# Nanobody mutations at the interface with APE_1753.1

The target is the UPF0200 protein APE_1753.1 from Aeropyrum.

Target sequence: MASPNRLIVAVTGLPGSGKSVVARIVAEELGLEVKVMGDVVREETVRRGLEPTPENVERVARMLREELGRAAVAKLLAERLEPGRSYVLDGLRSVEEAEVLARAGWRVFIIGVYAPRKQRLERLMRRRRSGETLWEVLELRDASNIELGVGEALALSDYLIVNTGSLEDLEFEARRAARVAICGGDP

Starting nanobody, numbered sequentially rather than by an antibody scheme: QVQLVESGGGSVQAGGSLRLSCAASGNISIIYAMGWFRQGPGKEREGVASIITDNGYTYYTDSVKGRFTISQDNAKNTIYLQMNSLKPEDTAMYFCAGRRDSDFGFLDPGYYDYWGRGTQVTVSS

All structures and outcomes here are computed predictions, with no measured affinity behind them.

## CDR2 and the target's Pro52 loop

The first candidate, Y59G in CDR2, scores above the starting design and becomes the baseline. The binder's Tyr59 rests against target Pro52, whereas glycine makes no lasting contact, and binder Tyr111 also loses its hydrogen bond to target Arg141. These losses do not explain the gain, though the aromatic ring may simply fit poorly here.

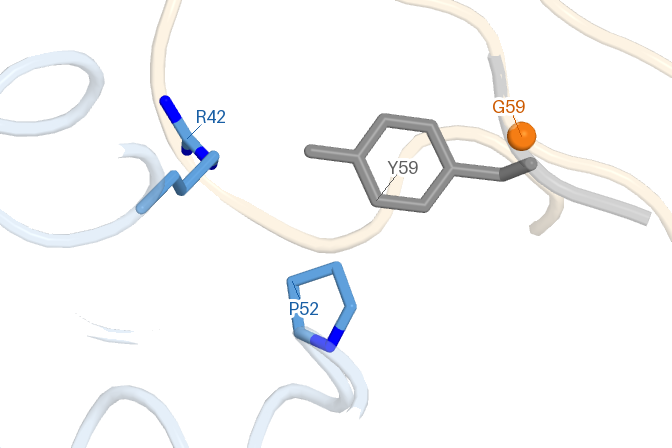
Y59G near target Arg42 and Pro52, with the old side chain in gray, the new one in orange and target residues in blue. Each close-up shows one of several predicted models, with close polar atoms joined by dashes; the discussion ignores those that don't recur across predictions.

Y57I in CDR2 and Y111F in CDR3 together improve predicted binding, and both enter the baseline. Binder Tyr57 by now only grazes target Val46, while isoleucine packs against target Arg42, Glu43 and Pro52. At binder position 111, phenylalanine turns glancing contacts into packing on target Leu124, and binder Asn55 gains a hydrogen bond to target Glu43. Both new side chains plausibly suit nonpolar surfaces, including the carbon stems of charged residues, but their contributions cannot be separated.

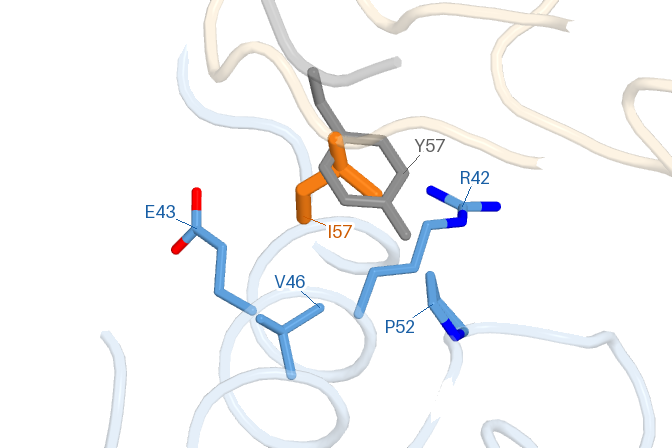
Y57I with target Arg42, Glu43, Val46 and Pro52.

## CDR3 and CDR1 along the target's helices

D101R in CDR3 is predicted to destabilize the complex severely and is discarded. The binder's Asp101 only brushes target Gly16 and Ser20, yet with arginine no reliable binding pose emerges. A long, positive side chain probably lacks room here, or is repelled by target residues such as Lys19 and Arg24.

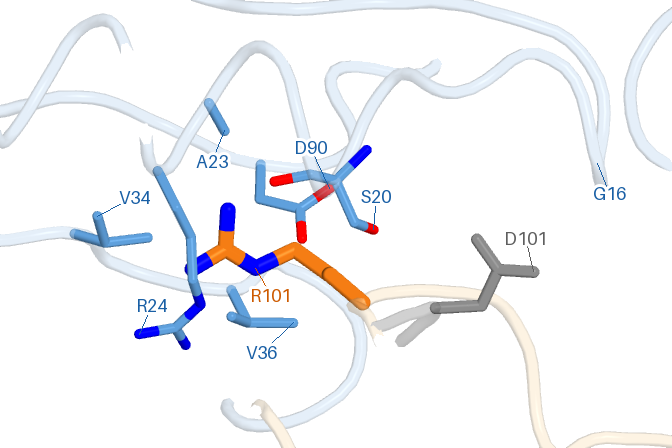
D101R laid onto the earlier design's pose, with target residues including Gly16, Ser20, Arg24 and Asp90.

With G110A, also in CDR3, predicted binding is essentially unchanged, so glycine stays. The binder's Gly110 lies at the fringe of target Arg127, and alanine's methyl group reaches target Leu134 without evident benefit.

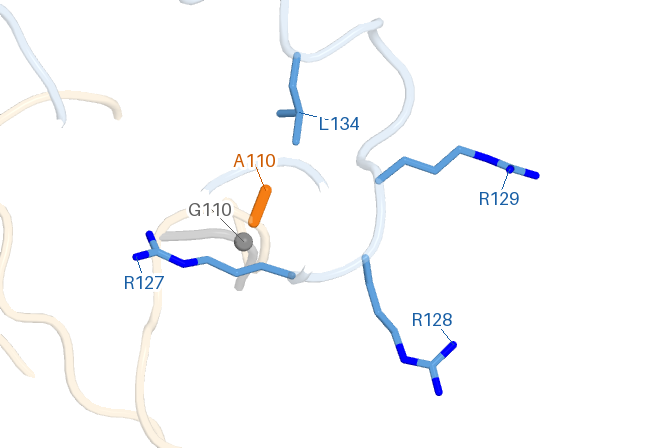
G110A with target Arg127, Arg128, Arg129 and Leu134.

The CDR1 mutation I31V scores level with the baseline and is not adopted. Either side chain makes only marginal contact with target Arg24, so the carbon removed appears to contribute little.

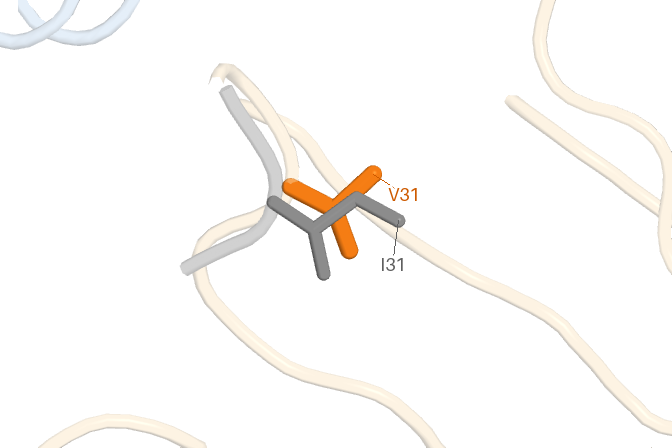
I31V, with no target residue close enough to be drawn.

Y32F in CDR1 combined with S102L in CDR3 scores far below the baseline and is dropped. Binder Tyr32 packs against target Val36 and Asp39 and hydrogen-bonds to Asp39 and Arg42. Binder Ser102 hydrogen-bonds to target Lys19, Ser20 and Asp90, while its backbone engages Ser20 and Arg42. The candidate has no trustworthy pose. Each mutation removes a hydroxyl from a polar network, and leucine adds bulk, but either or both could be responsible.

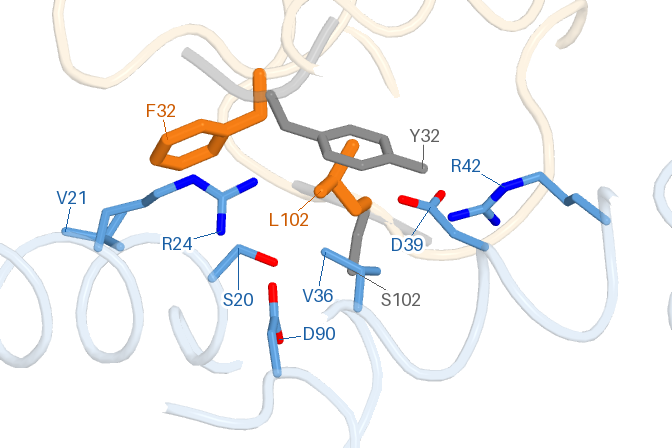
S102L and Y32F with target Ser20, Val21, Arg24, Val36, Asp39, Arg42 and Asp90.

## The margins of the interface

T58I in CDR2 leaves predicted affinity about where it was and is not retained. Threonine and isoleucine alike scarcely reach target Pro52. Elsewhere, binder Asp103 gains a salt bridge to target Arg141 and binder Phe111 meets target Leu134, with no net advantage.

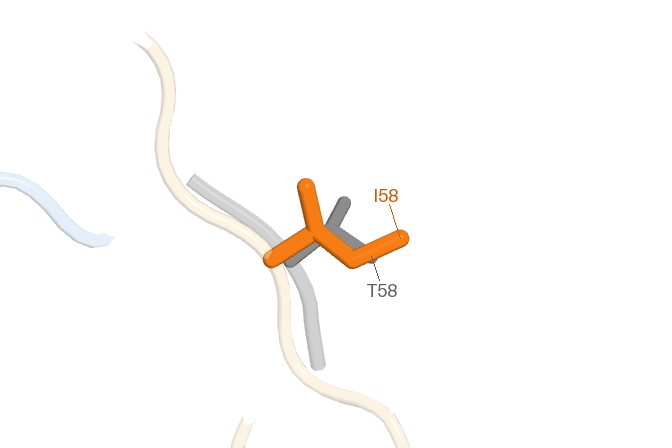
T58I, with no target residue near enough to appear.

G110S is computed to be neutral, and the baseline stands. Where the binder's glycine only skims target Arg127, serine hydrogen-bonds to target Arg128 and packs against it and Leu134. Binder Phe104 and Phe111 also pick up packing on target Leu138 and Leu134, respectively. The new hydrogen bond may do no more than replace one to water.

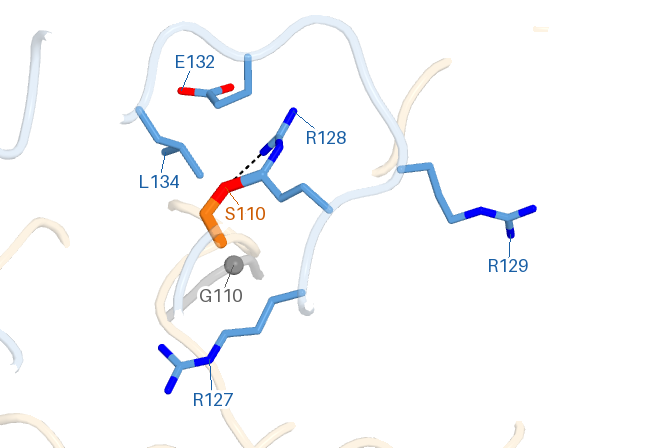
G110S with target Arg127, Arg128, Arg129, Glu132 and Leu134.

Predicted affinity falls with the CDR2 pair N55R and T58L, and neither is kept. Binder Asn55 hydrogen-bonds to target Asp39 and Glu43. Arginine forms a salt bridge with Glu43, but merely packs against Asp39 and brings its positive charge close to target Lys35. Leucine at binder position 58 stays as peripheral to target Pro52 as threonine. The arginine is therefore the likelier cause, although it is not tested alone.

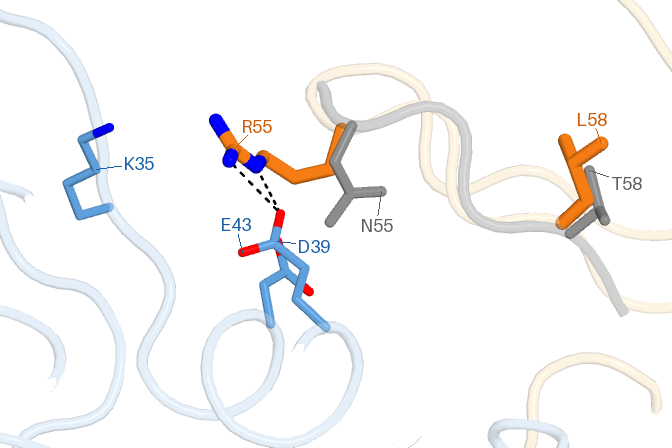
N55R and T58L with target Lys35, Asp39 and Glu43.

The combination of I31P and G110L is computed to be unfavorable and is set aside. Binder Leu110 packs against target Leu124 and Leu134, while Pro31 gives up isoleucine's faint contact with target Arg24. Binder Tyr32 gains packing on that arginine, but binder Ile30 leaves target Ile25 and binder Asn55 loses its bond to target Asp39. Proline's constrained backbone may distort CDR1, though the leucine cannot be cleared.

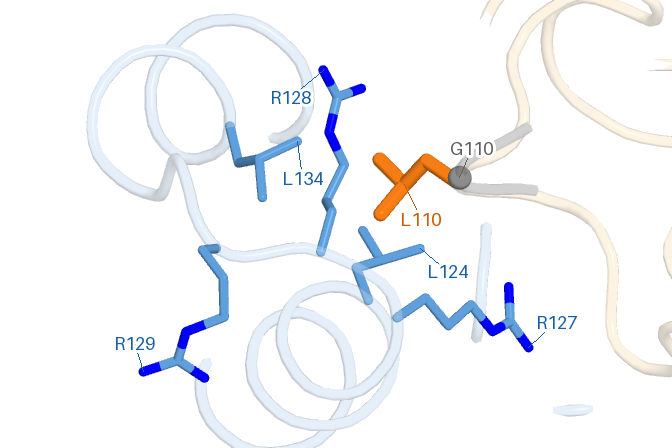
G110L with target Leu124, Arg127, Arg128, Arg129 and Leu134.

D103S with G110E, both in CDR3, reduces predicted binding, so the baseline is unaltered. Binder Asp103 packs against target Pro15 and forms a salt bridge with target Lys19, whereas serine offers only a hydrogen bond to the lysine. Binder Glu110 lies against target Arg127 and Arg129 without forming a salt bridge. Losing the charge pair is a plausible cause, but the two mutations are not isolated.

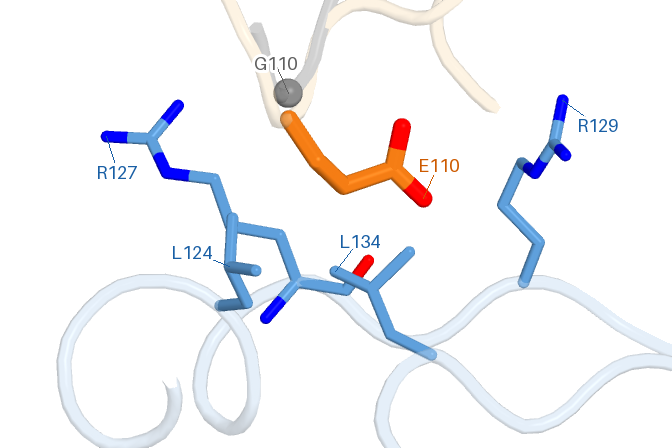
G110E with target Leu124, Arg127, Arg129 and Leu134.

I31H scores below the baseline and is rejected. Histidine loses the light touch on target Arg24 and, as in the proline candidate, binder Ile30 parts from target Ile25 and binder Asn55 from target Asp39. Binder Ser102 also loses its backbone bond to target Arg42, although binder Phe111 gains packing on target Leu134. Since valine is tolerated, a branched aliphatic residue at binder position 31 may help position its neighbors.

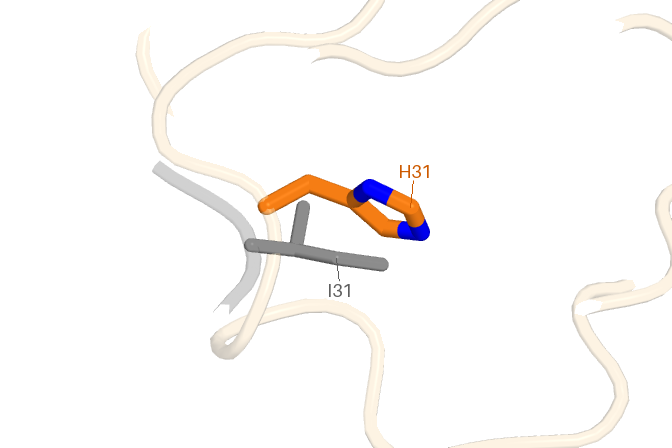
I31H, with no target residue within drawing range.

## The CDR loops from Thr53 to Arg127 and Glu28 of the target

G59L is predicted to stabilize the complex and joins the baseline. The binder's glycine has no persistent contact, while leucine packs against target Thr53. Binder Asp103 also gains a backbone hydrogen bond to target Arg42, as binder Ser102 loses its bond to target Lys19. Taken with Y59G, this suggests that the target loop rewards a moderately sized aliphatic group but accommodates tyrosine poorly.

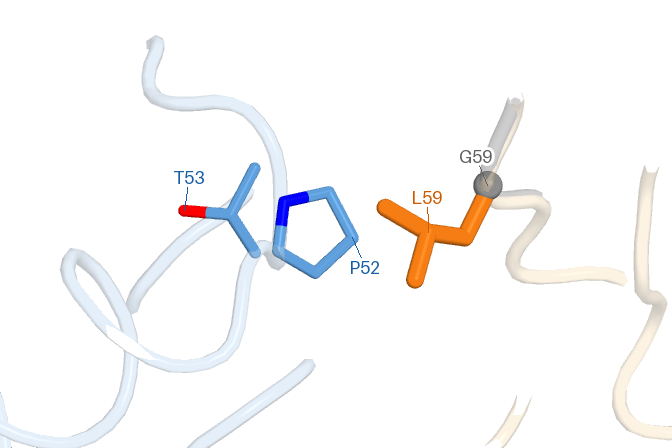
G59L with target Pro52 and Thr53.

For P109E in CDR3, predicted binding holds steady, and proline remains. The binder's Pro109 lightly touches target Arg127, while glutamate finds no stable partner despite the arginines nearby. Binder Asp101 gains a hydrogen bond to the backbone of target Gly16, and binder Tyr112 loses its backbone bond to target Arg127, changes that may offset each other.

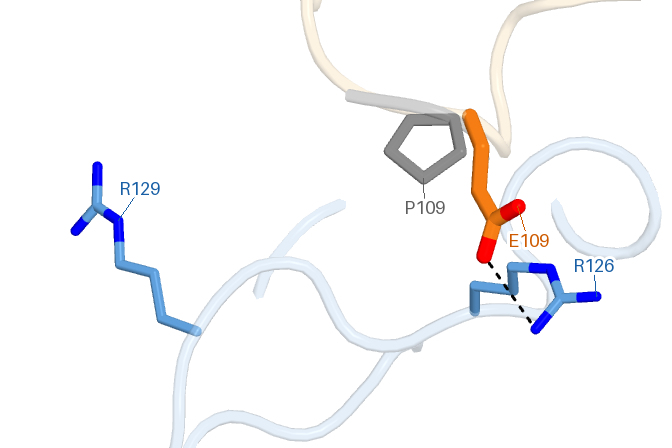
P109E with target Arg126 and Arg129.

G110Q scores on a par with the baseline and is not carried forward. Glutamine replaces glycine's faint contacts with target Leu124 and Arg127 by packing on target Leu134, and binder Tyr112 again loses its backbone bond to Arg127. As with alanine and serine, reaching Leu134 from this position brings no predicted gain.

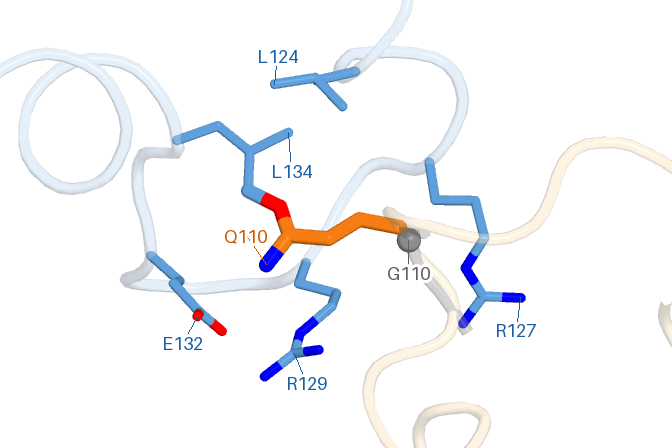
G110Q with target Leu124, Arg127, Arg129, Glu132 and Leu134.

With Y32P in CDR1 and I52W in CDR2, predicted affinity falls steeply, and both are discarded. Proline forfeits binder Tyr32's contacts with target Val36, Asp39 and Arg42, and only grazes target Arg24. Tryptophan packs against Arg42, whereas binder Ile52 lies against Asp39. That aspartate also loses its bond to binder Asn55 and comes close to the like charge of binder Asp54, while binder Ser102 loses its bonds to target Ser20. New links from binder Asp103 to target Gly16 and binder Asp113 to target Arg126 do not compensate. The polar network appears disrupted, but neither mutation can be blamed alone.

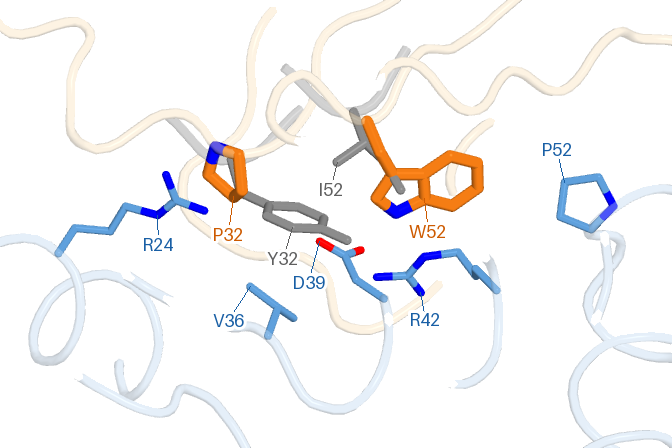
Y32P and I52W with target Arg24, Val36, Asp39, Arg42 and Pro52.

F104T in CDR3 makes little difference to predicted binding and is not taken up. Binder Phe104 packs against target Pro15, Val137 and Arg141, while threonine just reaches target Arg42, Pro54 and Arg141. Binder Asp103 abandons target Pro15, Lys19 and Arg42 for a salt bridge with Arg141. Binder Asp101 takes over Lys19, and binder Phe111 packs against Arg141. This exchange of partners may make up for the missing ring.

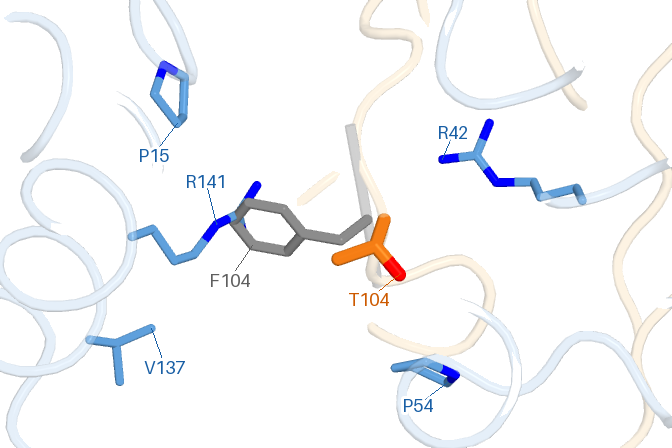
F104T with target Pro15, Arg42, Pro54, Val137 and Arg141.

S29H in CDR1 is computed to be neither favorable nor unfavorable, so serine stays. Both residues skirt target Arg24 and Glu28, and histidine also brushes target Ile25, suggesting a peripheral position. Binder Tyr112 loses its backbone bond to target Arg127 without apparent cost.

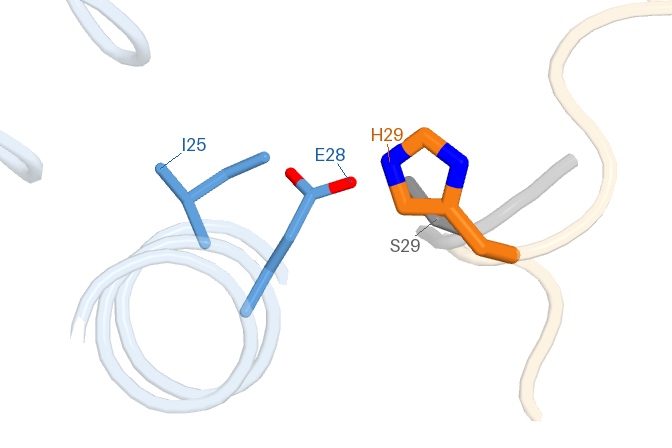
S29H with target Ile25 and Glu28.

## What the target favors

The best design is the baseline established by G59L. It differs from the starting nanobody by Y57I, Y59L and Y111F, scores far above it, and has a confidently predicted interface.

Final sequence: QVQLVESGGGSVQAGGSLRLSCAASGNISIIYAMGWFRQGPGKEREGVASIITDNGITLYTDSVKGRFTISQDNAKNTIYLQMNSLKPEDTAMYFCAGRRDSDFGFLDPGFYDYWGRGTQVTVSS

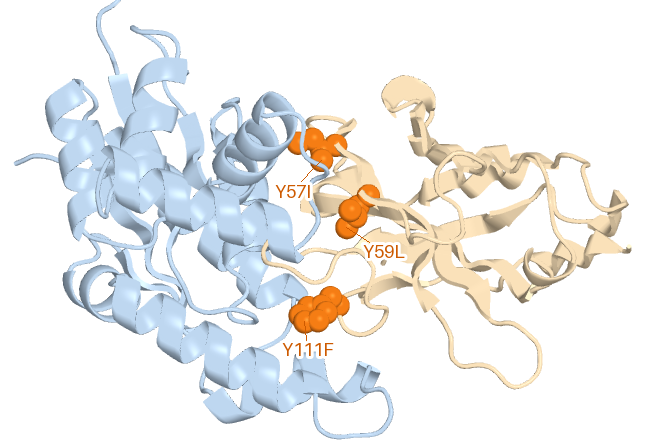
The final complex, with the target in pale blue, the binder in pale orange and side chains that differ from the start as orange spheres.

The predictions favor a polar center flanked by nonpolar packing. At the center, binder Tyr32 bonds to target Asp39 and Arg42, binder Asn55 to target Asp39 and Glu43, and binder Ser102 to target Ser20 and Asp90. These positions appear to need their hydrogen-bonding side chains, though each is altered only alongside another mutation. Acidic binder residues complement the target's basic ones: Asp54 pairs with Arg24, Asp103 with Lys19, and Asp113 with Arg127.

On the flanks, the predictions favor leucine at binder position 59, against target Thr53. They also favor the combination of binder Ile57, along target Arg42, Glu43, Val46 and Pro52, with binder Phe111, against target Leu124 and Leu134. Binder position 31 does best with isoleucine or valine, while positions 29, 58, 104, 109 and 110 accept the single mutations tried without gaining from them.

The clearest changes to avoid are arginine at binder position 101 and, less severely, histidine at 31. The paired mutations also argue against proline in CDR1, bulky replacements at binder positions 52, 55 and 102, and removing the hydroxyl of Tyr32 or the charge of Asp103.